Interviewer: The target is a SnoaL-like domain-containing protein from Actinomycetes: MSEEIDLPAVLSELLFGDESTEPLETTLDRLITPTFVQRINGAVYDRVAYIPHVREMRQLVVGGGELTVLEQFSAGSTIAGRYLFRMVPAQGPGMTFESHLFARVEAGRIDRLVEVARQTEDGDFLSAS

The starting nanobody, numbered sequentially along its chain, is: DVQLVESGGGLVQPGGSLRLSCAASGDTSGIYAMGWYRQAPGKQRELVATIIGGVITNYADSVKGRFTISRDNAKNTVYLQMNSLRPEDTAVYYCNAKKTVNKKGDEDYWGQGTLVTVSS

This is the structural model for those sequences.
Amino acid sequence: MSEEIDLPAVLSELLFGDESTEPLETTLDRLITPTFVQRINGAVYDRVAYIPHVREMRQLVVGGGELTVLEQFSAGSTIAGRYLFRMVPAQGPGMTFESHLFARVEAGRIDRLVEVARQTEDGDFLSAS
Amino acid sequence: DVQLVESGGGLVQPGGSLRLSCAASGDTSGIYAMGWYRQAPGKQRELVATIIGGVITNYADSVKGRFTISRDNAKNTVYLQMNSLRPEDTAVYYCNAKKTVNKKGDEDYWGQGTLVTVSS
């Protein structure tokens, strides 16, 4: 039996979770493998480096967060998709990011993420007109 | 509190290059974005480049392809590599950091600025 994951739900739990509810290391033990590696826009995070990276990303969503699936495909242990993330800091305008990623799943957990992400021009509250 | 210190400004000829640095110190937890703004005399401060979460970059149209923002995760230092400089890039360049202060607000922090002059 293949082990399927709900990748949007996993990504939402990683990015939009709250450490007062569950410690991040406990969340990661359930969702990613011990050999996990993320590559995003050329930066590489192994499991140890991923912890402070996720904490930093969670600060972008203190005012709210939403994930929209644009496209998603699965083949074997690989899930590929295109997503919009709406991220709202505590005060100020929200930001929208488009992410294109490939996830490799191992035994019900993510073992590898390879992604390219950018802030969209339509949602870029930091751009000059 | 966060303190931002810029360095690397100076006088350069058109077509030249400069590399600006901004070191963040103090209570840097909660910083989610850093960036560079510039202000020429008589003009409003304008966005040049931002880096969000250390990985997502954005640029003003006027600098795309010429400027590159990056961050050294080990030091909370952000850099602006400026290539193919033009006289219209002359300005005081300011480092900015955006910090989430719990669920009640965000704060902006600014450096004192570093002057970049592009002149033949």

Designer: All structures and binding effects here are computed rather than measured, and they may be mistaken.

Interviewer: What does N58D do in the binder's CDR2?

Designer: Predicted affinity falls. Asn58 only grazes the target's Gln119, and with aspartate the complex cannot be placed reliably. The added negative charge may be unwelcome, though so light a contact explains little. The starting design remains our reference.

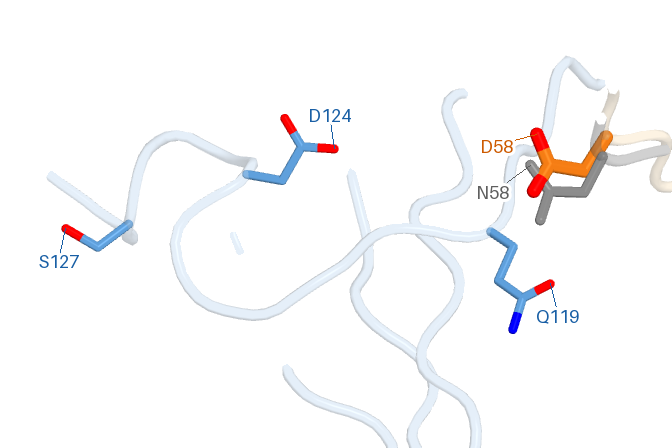
N58D is shown with target Gln119, Asp124 and Ser127, with the old side chain gray, the new one orange and target residues blue. Throughout, dashed lines are the polar contacts of just the one model drawn; only those that persist from model to model count as bonds in the text.

Interviewer: And T100I, in CDR3?

Designer: That mutant ranks far lower. Thr100 hydrogen-bonds to the backbone of the target's Gln59 and rests against Val62. Isoleucine is also branched but lacks the hydroxyl, which may be why no dependable binding mode emerges.

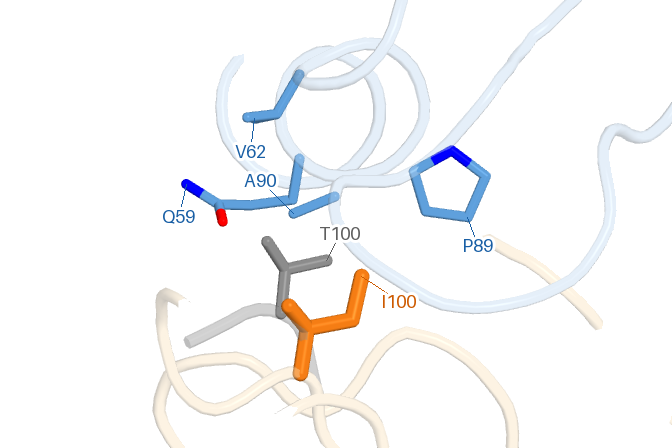
T100I is shown with target Gln59, Val62, Pro89 and Ala90.

Interviewer: How about I56F, in CDR2?

Designer: Predicted affinity is about unchanged, so the reference stays. Ile56 lies against the target's Phe97, Arg118 and Gln119. Phenylalanine keeps Phe97 and exchanges the others for Met57 and Ala117, while binder Asp106 loses its hydrogen bond to the target's Ala90 backbone. It looks like an even trade.

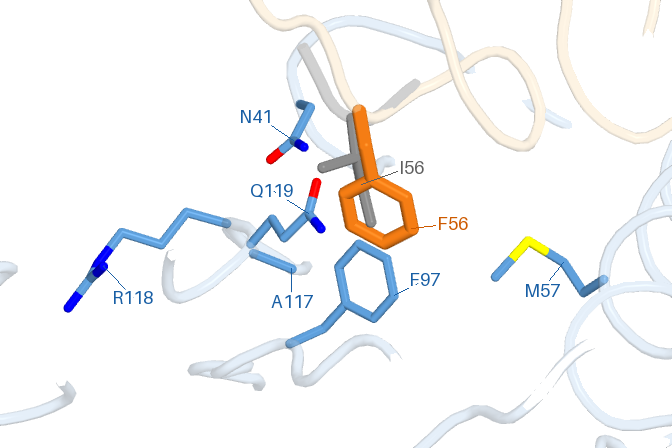
I56F is shown with target Met57, Phe97, Ala117, Arg118 and Gln119.

Interviewer: What about I56T?

Designer: It is expected to hurt badly, and the binder's position becomes uncertain. Threonine is smaller and more polar than isoleucine, so it probably covers the target's Phe97 less well.

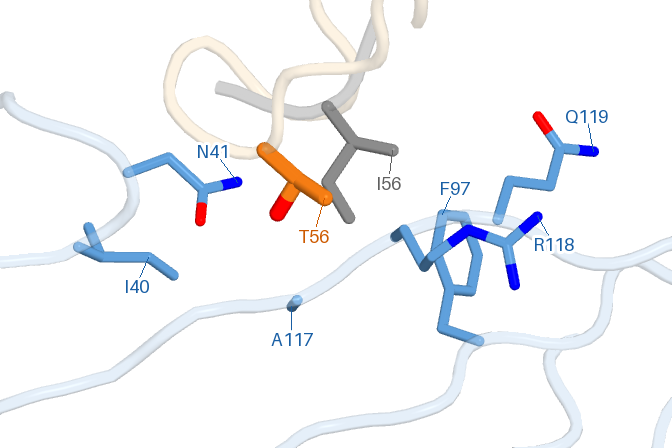
I56T is shown with target Phe97, Arg118 and Gln119.

Interviewer: What if S29K in CDR1 is combined with I56L?

Designer: The pair ranks much lower, with no trustworthy docking. Binder Ser29 has no consistent target contact, while leucine reshapes the side chain that meets the target's Phe97. I can't separate their effects here.

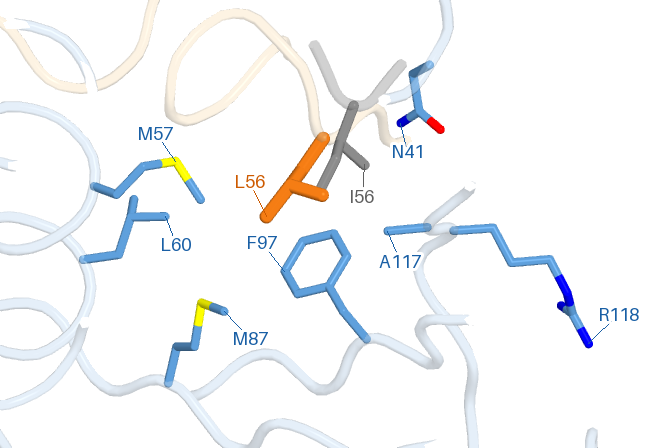
I56L, from the mutant also carrying S29K, is shown with target Met57, Phe97, Ala117 and Arg118.

Interviewer: And I56L with K103V in CDR3?

Designer: Predicted affinity drops sharply, and the placement is again unreliable. Lys103 only brushes the target's Val62 and Ala90, and valine removes its charge and reach. Both double mutants share leucine, but either partner mutation could also contribute.

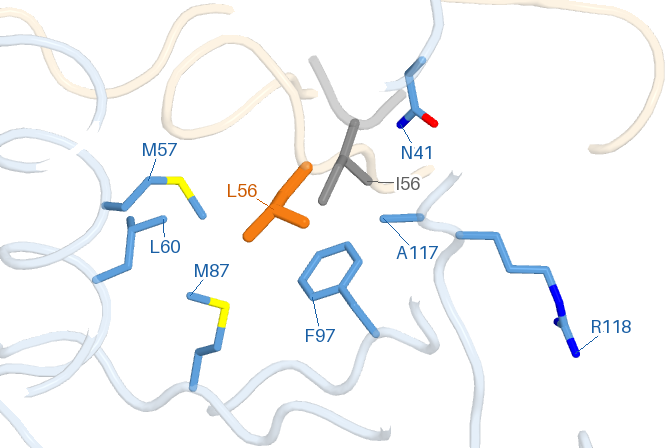
I56L, from the mutant also carrying K103V, is shown with target Met57, Phe97, Ala117 and Arg118.

Interviewer: What happens with G105M, in CDR3?

Designer: Predicted affinity rises, and this becomes the reference. Gly105 hardly reaches the target's Ala90 and Gln91, whereas methionine has a side chain to lay against Gln91. Binder Lys75 and Lys103 gain salt bridges to target Glu56 and Asp18, respectively, and binder Asp106 settles against target Ala90. Replacing a flexible glycine may also steady the loop.

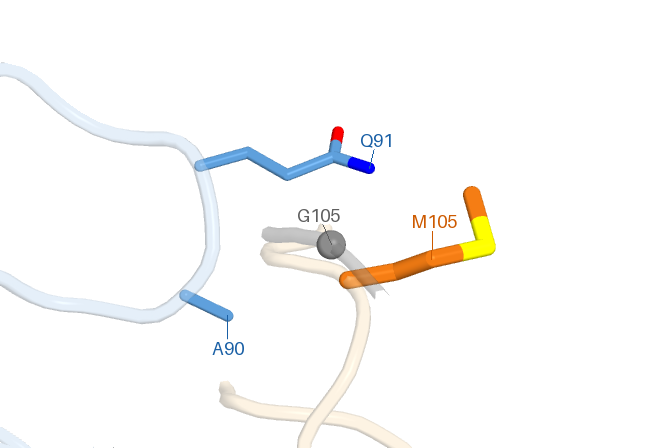
G105M is shown with target Ala90 and Gln91.

Interviewer: With Met105 in place, what does N58M do?

Designer: It ranks far lower. In this reference, Asn58 hydrogen-bonds to the target's Gln119, and methionine only leans on it. Binder Ile52 also loses target Phe97, binder Ile56 loses target Arg118, and the Lys75 salt bridge goes. Taken with the aspartate result, this suggests a preference for a neutral amide that can donate a hydrogen bond.

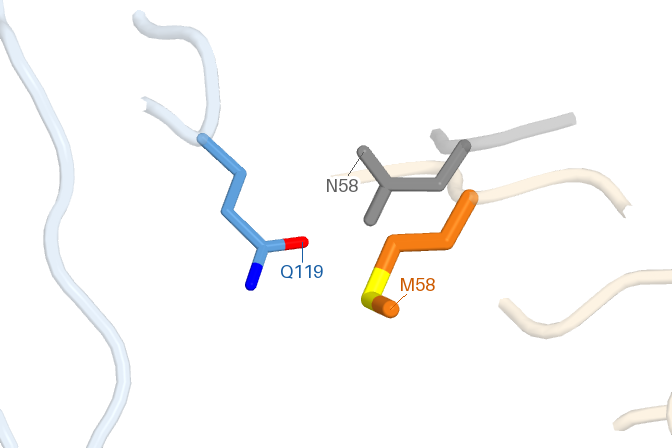
N58M is shown with target Gln119.

Interviewer: And G53Y, in CDR2?

Designer: Predicted affinity falls steeply, with no convincing arrangement of the complex. Gly53 skims the target's Tyr45, His53, Glu56 and Met57. There may be no room for a ring so close to that helix, or the loop may need glycine's backbone freedom.

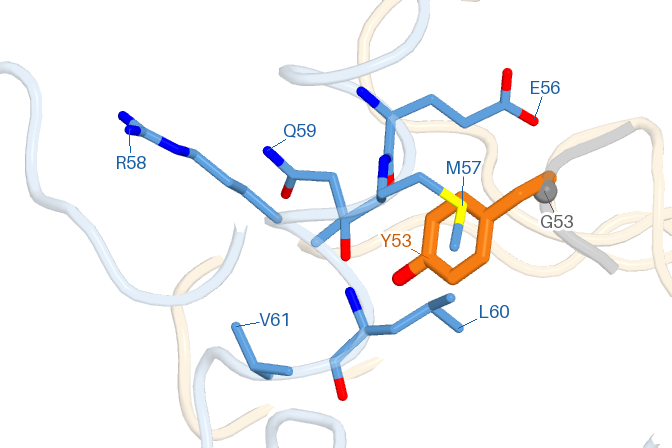
G53Y, laid onto the earlier design's pose, is shown with target Glu56, Met57, Gln59 and Leu60.

Interviewer: What about I52L, next door?

Designer: It is expected to hurt. Both side chains touch the target's Leu60 and Phe97, although binder Asp106 loses a hydrogen bond to the target's Gly92 backbone. The local contacts don't explain the drop.

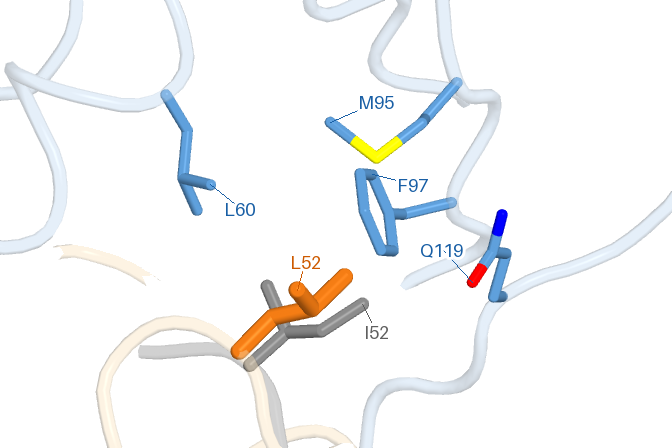
I52L is shown with target Leu60, Met95, Phe97 and Gln119.

Interviewer: How does T100W fare?

Designer: The mutant ranks much lower and has no well-defined binding mode. In this reference, Thr100 sits against the target's Val62. Tryptophan adds bulk and, like isoleucine, removes the hydroxyl, so the site may call for something small and polar.

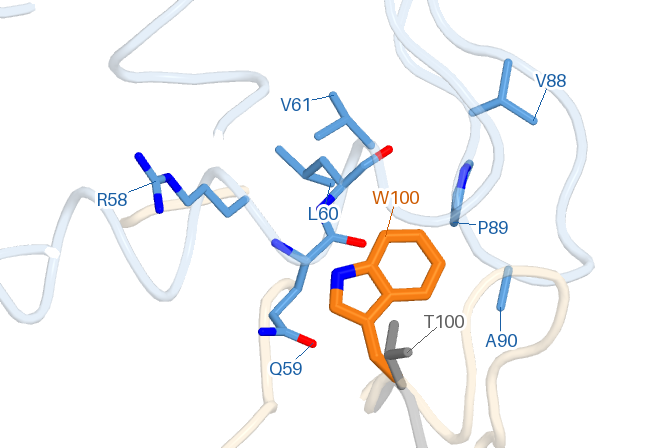
T100W, laid onto the earlier design's pose, is shown with target Gln59, Leu60, Pro89 and Ala90.

Interviewer: And T100I together with D106I, both in CDR3?

Designer: Predicted affinity falls a long way, and the docking is uncertain. Asp106 nestles against the target's Pro89, Ala90 and Gln91 and hydrogen-bonds to the backbone from Ala90 to Gly92. Isoleucine's side chain cannot make such bonds. But T100I alone is already very costly in the starting design, so D106I's share is unclear.

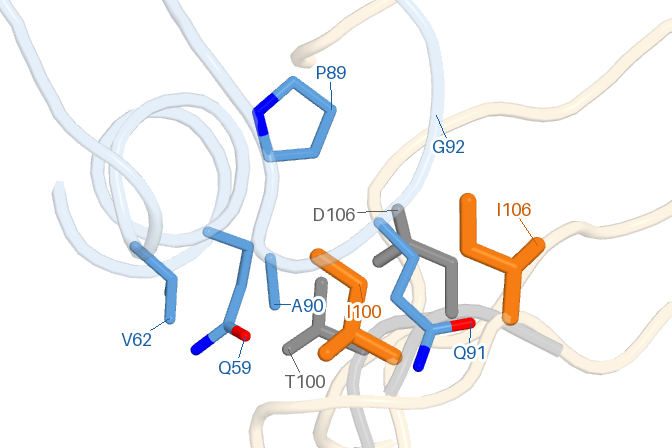
D106I and T100I are shown with target Gln59, Val62, Pro89, Ala90, Gln91 and Gly92.

Interviewer: What does I56L do by itself on this reference?

Designer: It ranks lower. Leucine keeps the target's Phe97 and Ala117 but loses Arg118. Binder Ile52 also slips off Phe97, and hydrogen bonds disappear from binder Asn58 to target Gln119 and from binder Asp106 to target Ala90. Since phenylalanine is tolerated while leucine and threonine are not, shape seems to matter alongside hydrophobicity.

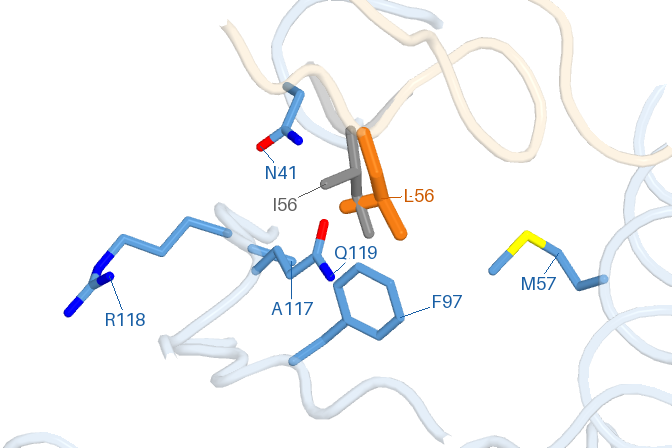
I56L is shown with target Phe97, Ala117, Arg118 and Gln119.

Interviewer: And V55F, also in CDR2?

Designer: Predicted affinity falls. Val55 fits against the target's Ile40, Tyr45 and His53, and its backbone hydrogen-bonds to Asn41. Phenylalanine keeps that bond but swaps Tyr45 for Met57. The binder also loses its Lys75 salt bridge and Asp106's bond to target Ala90, so the larger ring may shift its seating.

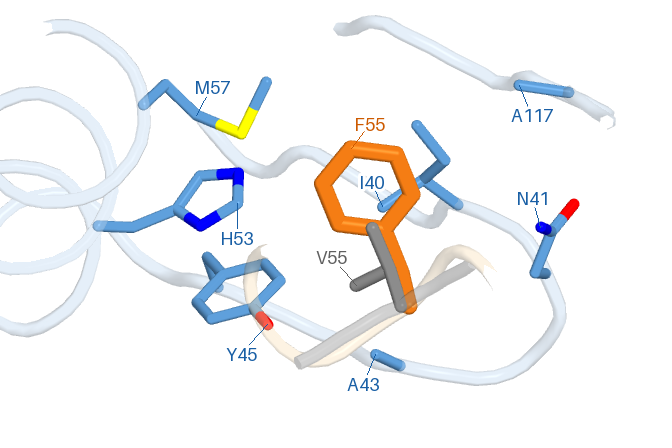
V55F is shown with target Ile40, Asn41, Tyr45, His53 and Met57.

Interviewer: What about D106T?

Designer: It is expected to help and becomes the new reference. Aspartate's contacts spread across the target's Pro89 to Gly92, while threonine concentrates on Gln91, resting against it and hydrogen-bonding through both backbone and side chain. Binder Lys104 loses its own backbone bond to Gln91. The contacts don't obviously account for the gain, but a neutral hydroxyl may cost less to bury than a carboxylate.

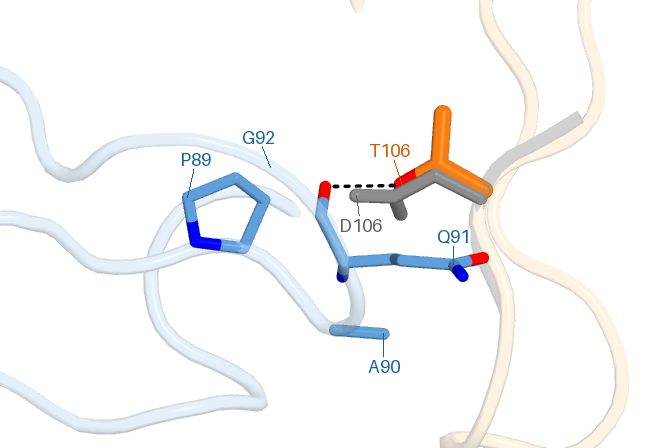
D106T is shown with target Pro89, Ala90, Gln91 and Gly92.

Interviewer: Then what do G30L in CDR1 and N102S in CDR3 do together?

Designer: Predicted affinity rises greatly, and both join the reference. Gly30 scarcely meets the target's Gln59, whereas leucine lies against it. Asn102 has no stable target contact, and serine just grazes Ala90. Binder Thr100 gains a hydrogen bond to Gln59, and binder Thr106 gains contact with Ala90 while giving up its side-chain bond to the Gln91 backbone. Better coverage of Gln59 is a plausible reason, but neither mutation appears alone to take the credit.

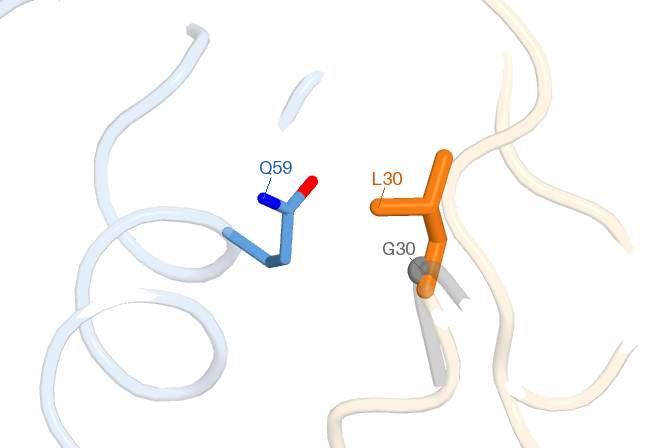
G30L, from the mutant also carrying N102S, is shown with target Gln59.

Interviewer: And K103I?

Designer: It ranks far lower, with no reliable placement, so the reference stands. Here Lys103 only lightly touches the target's Asp18, Val62 and Ala90, which hardly explains so large a loss. A positive charge near Asp18 may matter, or this spot may suit a water-friendly residue. Either would also fit the earlier K103V double mutant.

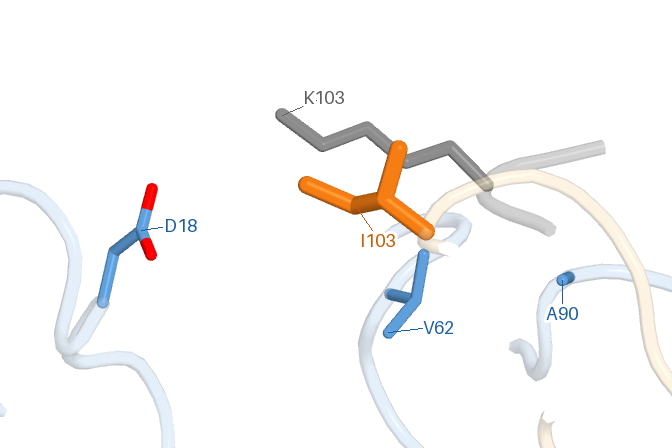
K103I is shown with target Asp18, Val62 and Ala90.

Interviewer: Which design comes out best overall?

Designer: The one carrying G30L, N102S, G105M and D106T. It ranks far above the start, and its interface is predicted with confidence. Its sequence is: DVQLVESGGGLVQPGGSLRLSCAASGDTSLIYAMGWYRQAPGKQRELVATIIGGVITNYADSVKGRFTISRDNAKNTVYLQMNSLRPEDTAVYYCNAKKTVSKKMTEDYWGQGTLVTVSS

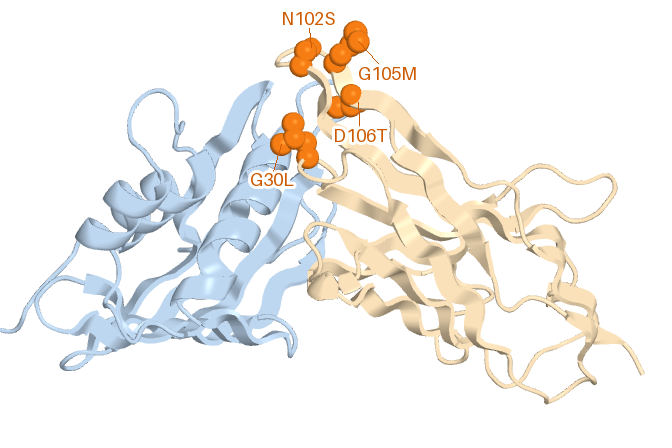
The whole final complex is shown with the target pale blue, the binder pale orange and the side chains that differ from the start as orange spheres.

Interviewer: What does this target want from a binder?

Designer: The predictions favor closely fitted hydrophobic residues in CDR2. Binder Ile52 meets target Leu60. Binder Val55 meets target Ile40, Tyr45 and His53, with a backbone bond to Asn41. Binder Ile56 covers target Phe97 and Ala117 through Gln119, and phenylalanine is tolerated there in the starting design. Beside them, the binder does best keeping tiny Gly53 and the amide of Asn58, which bonds to target Gln119.

The target's Gln59 is met by the binder's nonpolar Leu30, aromatic Tyr32 and the hydroxyl of Thr100. Tyr32 also reaches target Leu60 and Pro89, and framework Arg71 supplies a positive charge for target Glu56. At the target's Ala90 and Gln91, the predictions favor a small, neutral, polar residue, binder Thr106. They also favor keeping Met105 and Lys103, although neither is a main contact in the final model.

In the binder, they argue against bulky rings at 53 and 55, leucine at 52 or 56, threonine at 56, aspartate or methionine at 58, and hydrophobic replacements at 100 or 103.